Side-chain replacements in a nanobody against a Rhodococcus transcriptional regulator

The target is a helix-turn-helix transcriptional regulator from Rhodococcus, possibly just one domain of it. The site combines helices rich in leucine, alanine and basic residues with a proline-rich loop near the C-terminus.

Target sequence: MAADNIRMTPAVQAVLTLLLRHPEKEIYGYRVMDALGYSSGKTYRILARLTGANWLVRHDPGVDSVSGKPRVTYSIAPAARTTIKAALADARERERRGSRFRAHGPRLPPSIE

Starting nanobody (VHH, 124 residues): EVQLLESGGGEVQPGGSLRLSCAASGFSFDFNDMSWYRQAPGKQREWVSTITFLDEIKYAESVKGRFTISRDNAKNTLYLQMSSLRAEDTAVYYCATYVYLGLTLDPFSTTSYWGQGTLVTVKP

Folding the sequences together gives this model.
């Protein structure tokens, strides 16, 4: 399989993080758009590029959808999971090196009080 | 449902070592950040260490160089290797995670889950 070089822009990082961390395995494109506050054009351009790189799987309704959803959905391709996590980690590391006020590491549970 | 079960606590001499485990179920283990916290008698619960869903690792200053967090995604198990233990490390140790609730109302809303804890006692 050919793999494209994916430019890990903040928007690409946000889309991949959303898809990796949510319990829903197949997500409508409009849910990604709404969750991130992106335009339709920006959202679907990113989803198409990631699908073309085989990082996402696009599921057509009534044919390829595992969940039986009535519209096109997207999921993280299982074979790409490790590659995507490595790309995200690398991108976060590069941003940390280039900034004195980087976002702190992982989100912590709230204290019990 | 979501369950976290710690084990591996016990009594140890100063300078000794222990390995804690946290068996996890009911969520996508490798898609979530996993953390250790501890609570000594009479103190507030404090953060110890976190390993992110990207395997990025952070430690509280008080444990850096002595504790090592890791996880085994195939076994859905979080670990904390503790070495050079001191009296002030005596506490109940908890594993914890945030689990996302889905995209229905608020796509970033989470619920925290905690294990029951395992007691570590470092003898004087």
């Amino acid at each position: 399989m050919a793999a494209d070089n994916i430019r890990m822009t903040p928007a690409v990082q946000a889309v991949l993080t959303l898809l990796l961390r949510h319990p829903e395995k197949e997500i409508y494109g409009y849910r990604v758009m709404d969750a991130l506050g992106y335009s339709s054009g920006k959202t679907y351009r990113i989803l198409a590029r990631l699908t073309g790189a085989n990082w996402l799987v696009r599921h057509d309704p009534g044919v390829d959808s595992v969940s039986g959803k009535p519209r096109v959905t997207y999921s993280i391709a299982p074979a790409a999971r490790t590659t995507i996590k490595a790309a995200l980690a690398d991108a976060r590391e590069r941003e940390r090196r280039g900034s004195r006020f980087r976002a702190h590491g992982p989100r912590l549970p709230p204290s019990i009080e | 449902e979501v369950q976290l079960l710690e084990s591996g606590g016990g009594e140890v001499q100063p300078g000794g070592s222990l390995r804690l485990s946290c068996a996890a179920s009911g969520f996508s283990f490798d898609f979530n950040d996993m953390s250790w916290y501890r609570q000594a008698p009479g103190k507030q619960r404090e953060w110890v260490s976190t390993i992110t869903f990207l395997d990025e690792i952070k430690y509280a200053e008080s444990v850096k160089g002595r504790f090592t967090i890791s996880r085994d995604n195939a076994k859905n198990t979080l670990y904390l290797q503790m070495s050079s233990l001191r009296a002030e490390d005596t506490a109940v140790y908890y594993c914890a995670t945030y689990v996302y609730l889905g995209l229905t109302l608020d796509p970033f809303s989470t619920t925290s889950y905690w294990g029951q804890g395992t007691l570590v006692t470092v003898k004087p």

All structures here, and all gains, losses and ties, are computed rather than measured. Numbering is sequential along each chain and follows no antibody scheme. Every replacement is in the binder, and each variant is built on and compared with the best design so far, initially the starting design.

1. Y100G removes a CDR3 tyrosine that hydrogen-bonds to target Arg21 and lies against Arg21 and His22. The replacement is predicted to be deleterious, and the variant has no reliable modelled pose. Glycine probably costs both the ring's contact surface and some of the loop's stiffness.

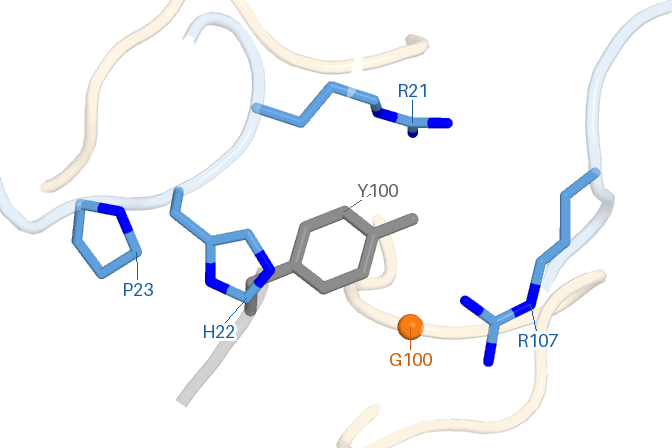
Y100G overlaid on the earlier pose, with the old side chain gray, the new residue orange, and target Arg21, His22, Pro23 and Arg107 blue. These views use one predicted model apiece and draw its polar contacts as dashes; the text counts only contacts that most of the models share.

2. T110E puts an acid in place of a CDR3 threonine that has no steady contact with the target. The prediction is deleterious, with no convincing placement of the binder. The contacts do not explain this, though an effect on loop shape is possible.

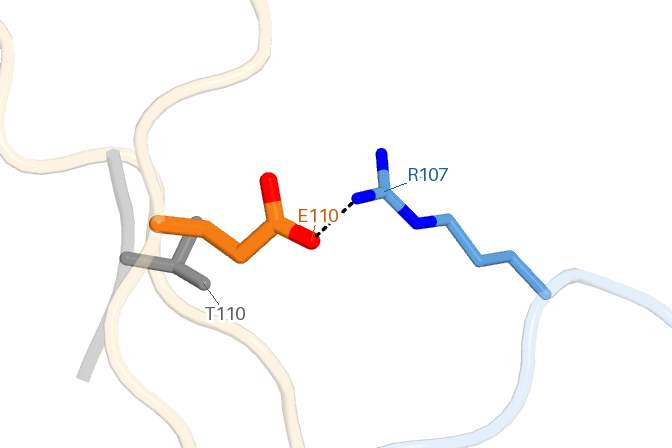
T110E with target Arg107.

3. D33F+P107L changes CDR1 Asp33, which forms a salt bridge with target Arg21, and CDR3 Pro107, which touches target Ala35 and hydrogen-bonds through its backbone to target His22. Together they are predicted to be deleterious. No dependable pose emerges. Losing the charge pair or the proline's rigidity could each be responsible.

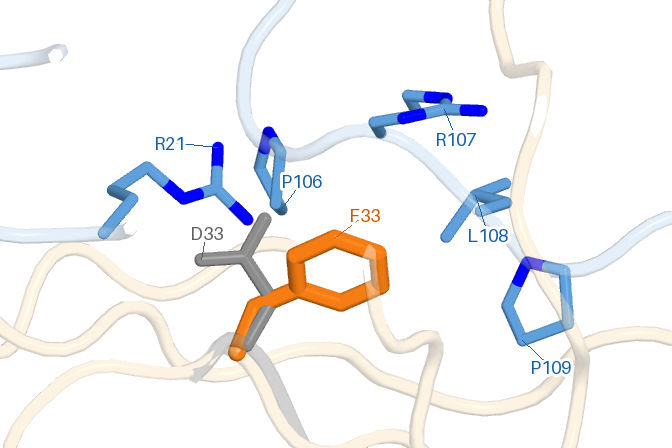
D33F overlaid on the earlier pose, with target Arg21 and Pro106 to Pro109.

4. F53M+Y98F alters CDR2 Phe53, which rests on target Leu20 and Arg21 and makes a backbone hydrogen bond to Lys85, and CDR3 Tyr98, which lies on target Pro109 and Pro110. The pair is predicted to be neutral and is not kept. In a shifted pose, binder Met53 meets target Lys85, Leu88 and Ala89, while binder Phe98 retains target Pro110. The salt bridge from binder Asp33 to target Arg21 disappears and another forms from binder Asp30 to target Lys85, so gains and losses may roughly cancel.

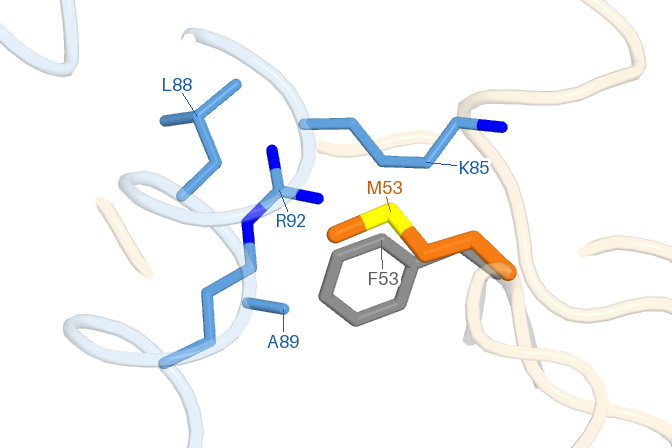
F53M with target Lys85, Leu88, Ala89 and Arg92, the old binder overlaid on the new pose.

5. Y98E swaps the same tyrosine, on target Pro109 and Pro110, for an acid. The predicted effect is neutral, and the tyrosine stays. Binder Glu98 only grazes target Arg107, which suggests that the ring's contact with the prolines contributes little.

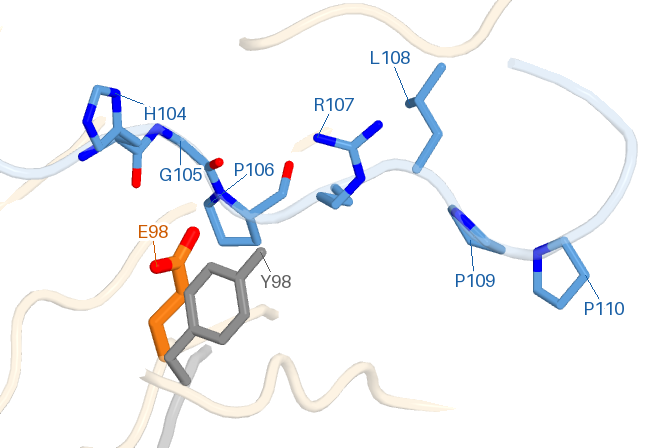
Y98E beside the target loop from His104 to Pro110.

6. D33G removes the CDR1 carboxylate that pairs with target Arg21. This is predicted to be deleterious, and the binder cannot be placed with confidence. An acid plausibly suits the neighbouring arginine. However, variant 4 loses that bridge at no net cost, so the flexibility of glycine may also matter.

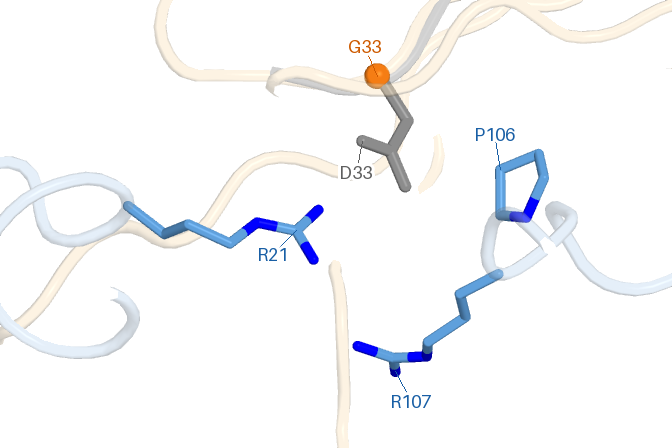
D33G overlaid on the earlier pose, with target Arg21, Pro106 and Arg107.

7. S35Y enlarges a CDR1 serine that just brushes target Pro109. The computed effect is deleterious, without a trustworthy pose. There may be too little room for a ring between the nanobody and the target loop.

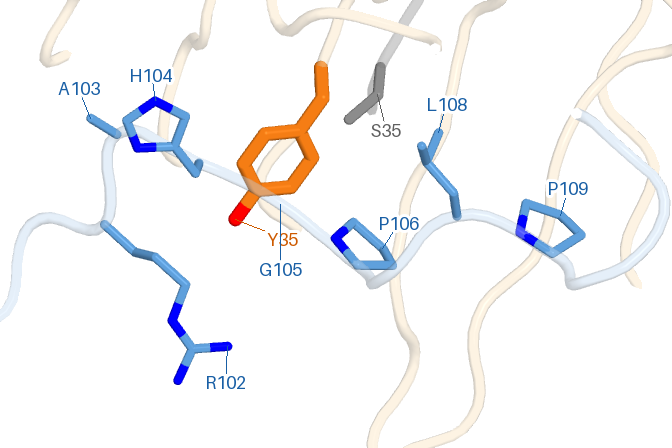
S35Y with target loop residues including Arg102, Pro106, Leu108 and Pro109.

8. L54Y+L101F makes two leucines aromatic. CDR2 Leu54 sits among target Lys85, Leu88, Ala89 and Arg92, whereas CDR3 Leu101 hardly reaches target Pro23. The combination is predicted to be deleterious and yields no well-defined complex. Binder Leu54 has more contact to lose, but this variant cannot separate the two effects.

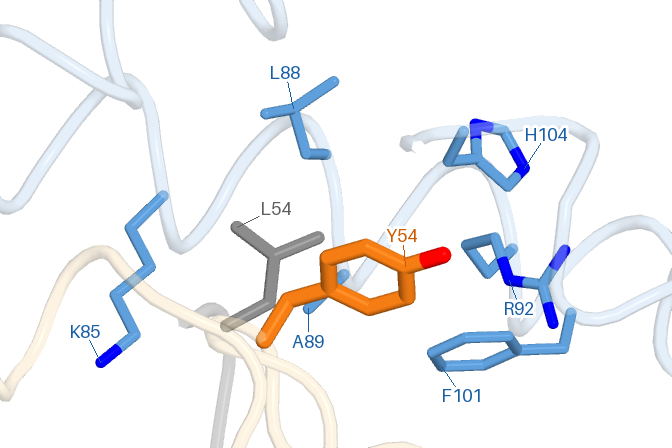
L54Y with target Lys85, Leu88, Ala89, Arg92, Phe101 and His104.

9. D30N+F31N changes adjacent CDR1 residues: Asp30, whose backbone hydrogen-bonds to target Lys85, and Phe31, which leans on target Leu20 and Arg81. The variant is predicted to be deleterious, and its pose is uncertain. It gives up both a negative charge near basic target residues and a hydrophobic contact, and this result alone cannot apportion the cost.

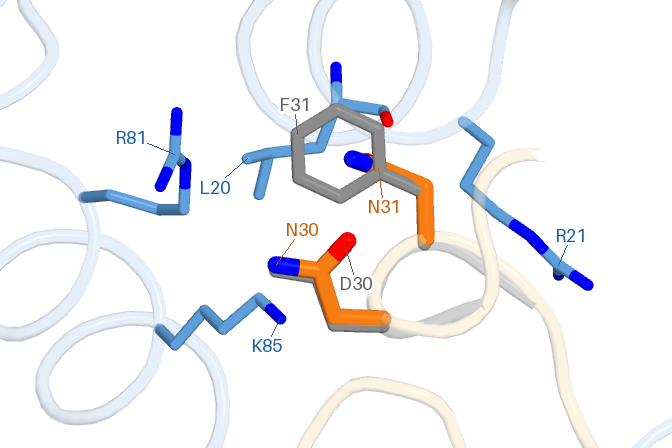
D30N+F31N overlaid on the earlier pose, with target Leu20, Arg21, Arg81 and Lys85.

10. L54Y alone replaces the leucine lying against target Lys85, Leu88, Ala89 and Arg92. The prediction is deleterious, again with no settled pose, so this replacement does harm without L101F. A compact aliphatic side chain probably fits this helix face better than a phenol ring.

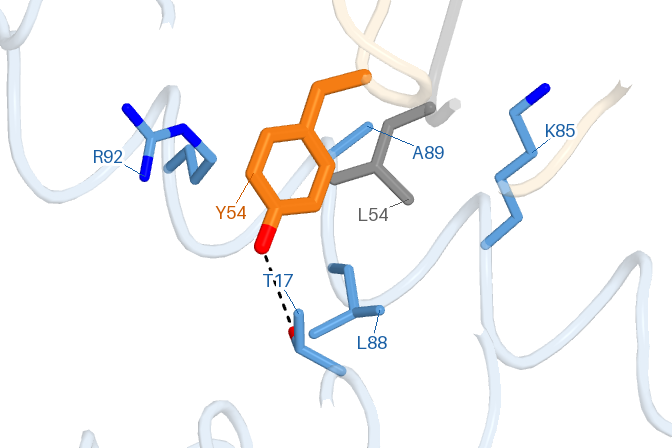
L54Y with target Thr17, Lys85, Leu88, Ala89 and Arg92.

11. E56L exchanges the CDR2 glutamate that forms a salt bridge with target Arg92 for a hydrophobic residue. It is predicted to be deleterious. No reliable complex results, and the likely cause is that leucine offers the arginine no opposite charge.

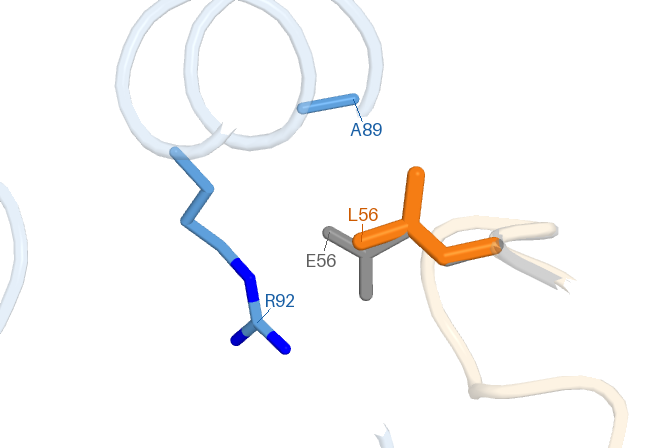
E56L overlaid on the earlier pose, with target Ala89 and Arg92.

12. F31N alone replaces the CDR1 ring that contacts target Leu20 and Arg81. It is predicted to be strongly beneficial, and this variant becomes the best design so far. Binder Asn31 hydrogen-bonds to the backbone of target Leu20 and to target Arg81, so the small amide seems to satisfy polar groups that phenylalanine cannot. The comparison also points to D30N as the liability in variant 9, perhaps because it removes a charge near target Lys85.

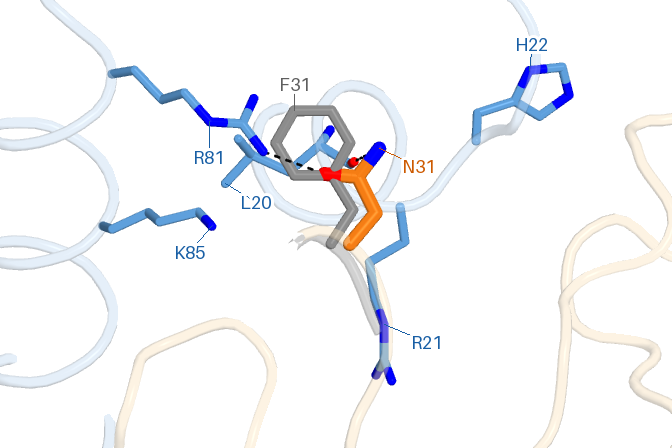
F31N with target Leu20, Arg21, His22, Arg81 and Lys85.

13. S28D+F108R changes CDR1 Ser28, which has no lasting target contact, and CDR3 Phe108, which now only skims target Leu36. The pair is predicted to be beneficial, and both are carried forward with F31N. Neither new side chain holds a steady contact, but the pose shifts. Binder Trp47, Leu103 and Leu105 gain contact with target Pro106, Ala35 and Ala14, respectively, while binder Pro107 leaves target Ala35. The benefit may come indirectly from this reseating, and neither replacement can be credited alone.

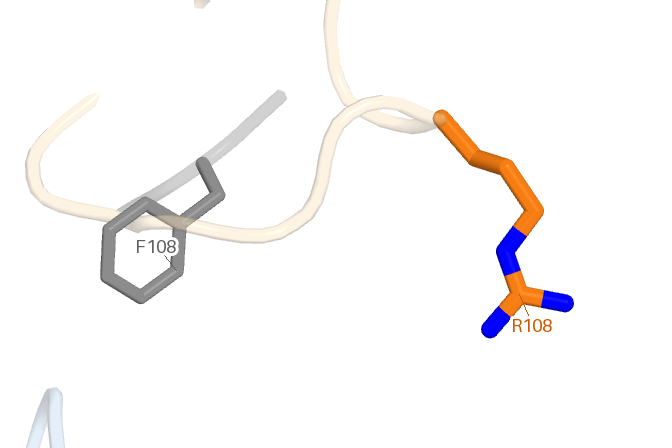
F108R, with the old binder overlaid on the new pose and no target residue near enough to draw.

14. L54Y is now made in the updated design, where the leucine still contacts target Lys85, Leu88, Ala89 and Arg92. Here it is predicted to be strongly deleterious. The tyrosine keeps those neighbours and adds a hydrogen bond to target Arg92, while binder Phe53 gains packing against target Thr17 and Leu88 but loses its backbone hydrogen bond to Lys85. The larger ring may push CDR2 out of position, though the contacts hardly explain so large a penalty.

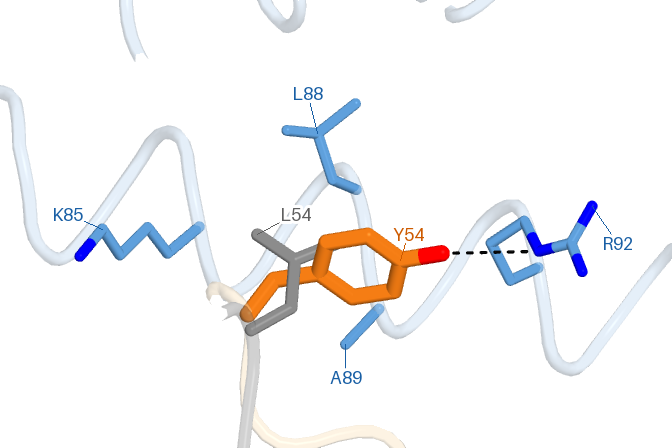
L54Y with target Lys85, Leu88, Ala89 and Arg92.

15. N31Y+K58S replaces binder Asn31, which at this stage touches target Leu20 and hydrogen-bonds to its backbone and to target Lys85, and CDR2 Lys58, which sits near the like charges of target Arg96 and Arg102. The net prediction is neutral, and neither is kept. Binder Tyr31 spreads over target Leu20 to Pro23, and binder Ser58 lightly touches target Pro106. Hydrogen bonds from binder Asp30 to target Lys85 and from binder Tyr100 to target Arg21 are lost. Broader packing and reduced repulsion may offset the missing polar contacts.

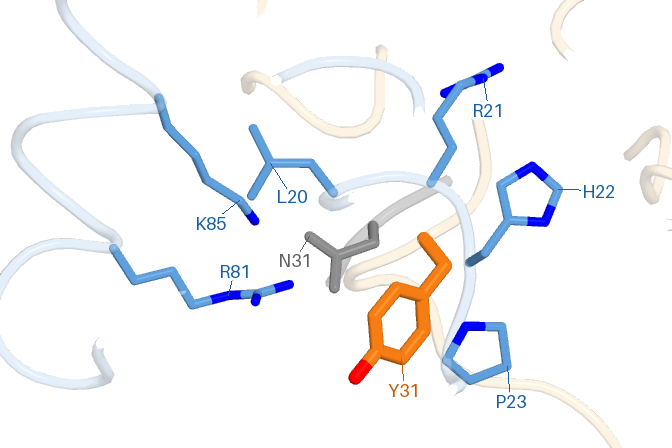
N31Y with target Leu20 to Pro23, Arg81 and Lys85.

16. E56D shortens the CDR2 glutamate, which now forms salt bridges with target Arg92 and Arg96. The change is predicted to be deleterious. Aspartate makes only marginal contact with target Arg92, suggesting that the position needs reach as well as charge.

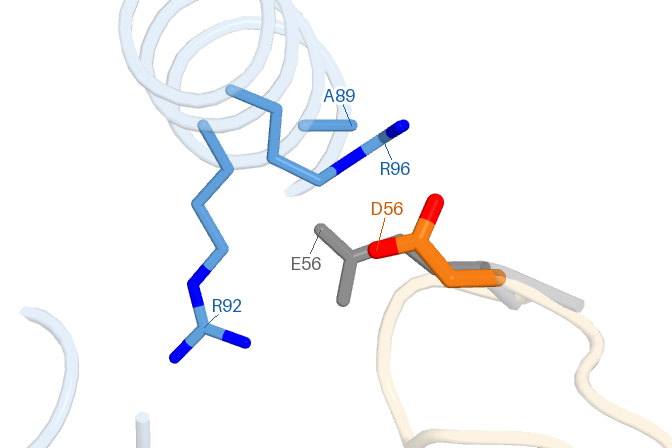
E56D with target Ala89, Arg92 and Arg96.

17. T50E+E56T exchanges residue types between CDR2 Thr50, which touches target Pro110, and CDR2 Glu56, the partner of target Arg92 and Arg96. A strongly deleterious effect is predicted, with no credible pose. Net charge is unchanged, so the location of the acid probably matters, although crowding at binder position 50 could contribute.

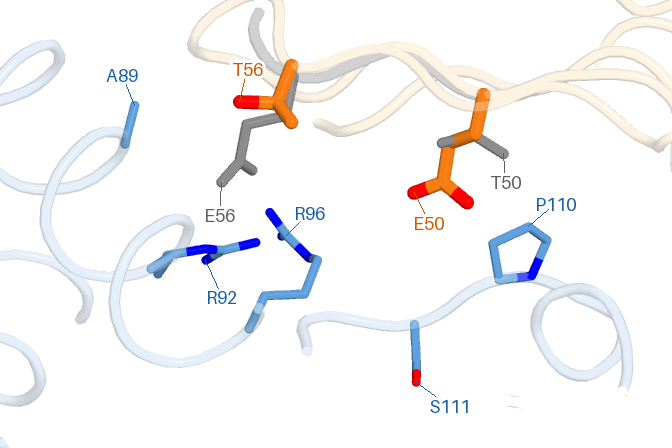
T50E+E56T overlaid on the earlier pose, with target Ala89, Arg92, Arg96, Pro110 and Ser111.

18. L54E puts an acid where leucine meets target Lys85, Leu88, Ala89 and Arg92. It is predicted to be strongly deleterious. The glutamate forms a salt bridge with target Arg92 and still touches Leu88 and Ala89, but no longer lies against Lys85. The bridge probably cannot repay the cost of stripping water from a carboxylate on this nonpolar patch.

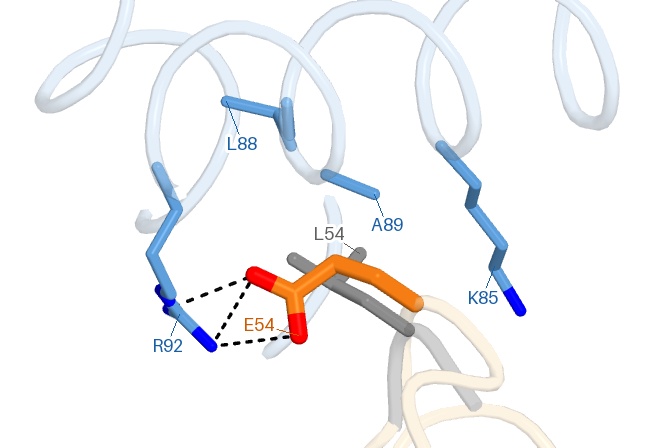
L54E with target Lys85, Leu88, Ala89 and Arg92.

19. F53N+E56R changes binder Phe53, which covers target Leu20 and Arg21 and bonds through its backbone to Lys85, and binder Glu56, which pairs with target Arg92 and Arg96. The prediction is strongly deleterious, and the binder's position is unresolved. An arginine facing target arginines is likely to be repelled, and asparagine offers less packing surface, but their shares of the loss are unknown.

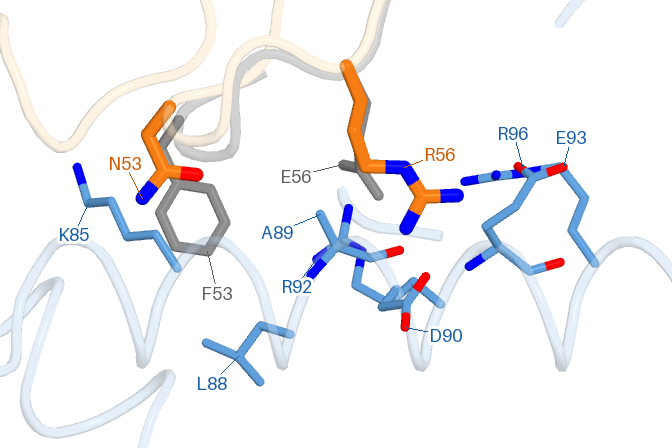
F53N+E56R overlaid on the earlier pose, with target residues including Lys85, Leu88, Arg92 and Arg96.

The best design overall is variant 13, which carries S28D+F31N+F108R. It is predicted to be far better than the starting design, and its interface is modelled with moderate confidence.

Final sequence: EVQLLESGGGEVQPGGSLRLSCAASGFDFDNNDMSWYRQAPGKQREWVSTITFLDEIKYAESVKGRFTISRDNAKNTLYLQMSSLRAEDTAVYYCATYVYLGLTLDPRSTTSYWGQGTLVTVKP

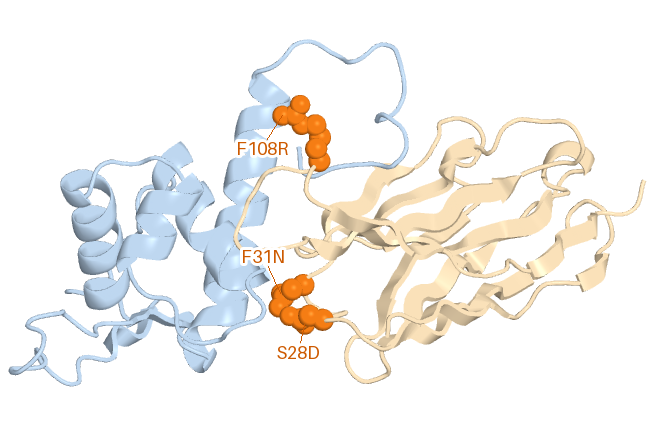
The final complex, with the target pale blue, the binder pale orange, and the side chains of S28D+F31N+F108R as orange spheres.

Against the target helix running through Lys85 to Arg96, the predictions favor a medium-sized aliphatic residue with a long acid nearby: binder Leu54 and Glu56. Around target Leu20 and Arg21 they favor binder Asn31 for hydrogen bonding, acids at binder positions 30 and 33, and the ring of binder Tyr100. Binder Phe53 supplies hydrophobic packing there, although methionine is tolerated alongside Y98F. Binder Leu103 and Leu105 cover the patch around target Leu18 in the model but are never varied. Binder Asp28 and Arg108 are favored as a pair, and position 98 is permissive.

On the binder, the predictions disfavor tyrosine or glutamate at 54, shortening or removing the acid at 56, glycine at 33 or 100, tyrosine at 35 and glutamate at 110. Although the site is rich in positive charge, they do not reward every added acid, and a new hydrogen bond or salt bridge does not make up for displacing the leucine at 54.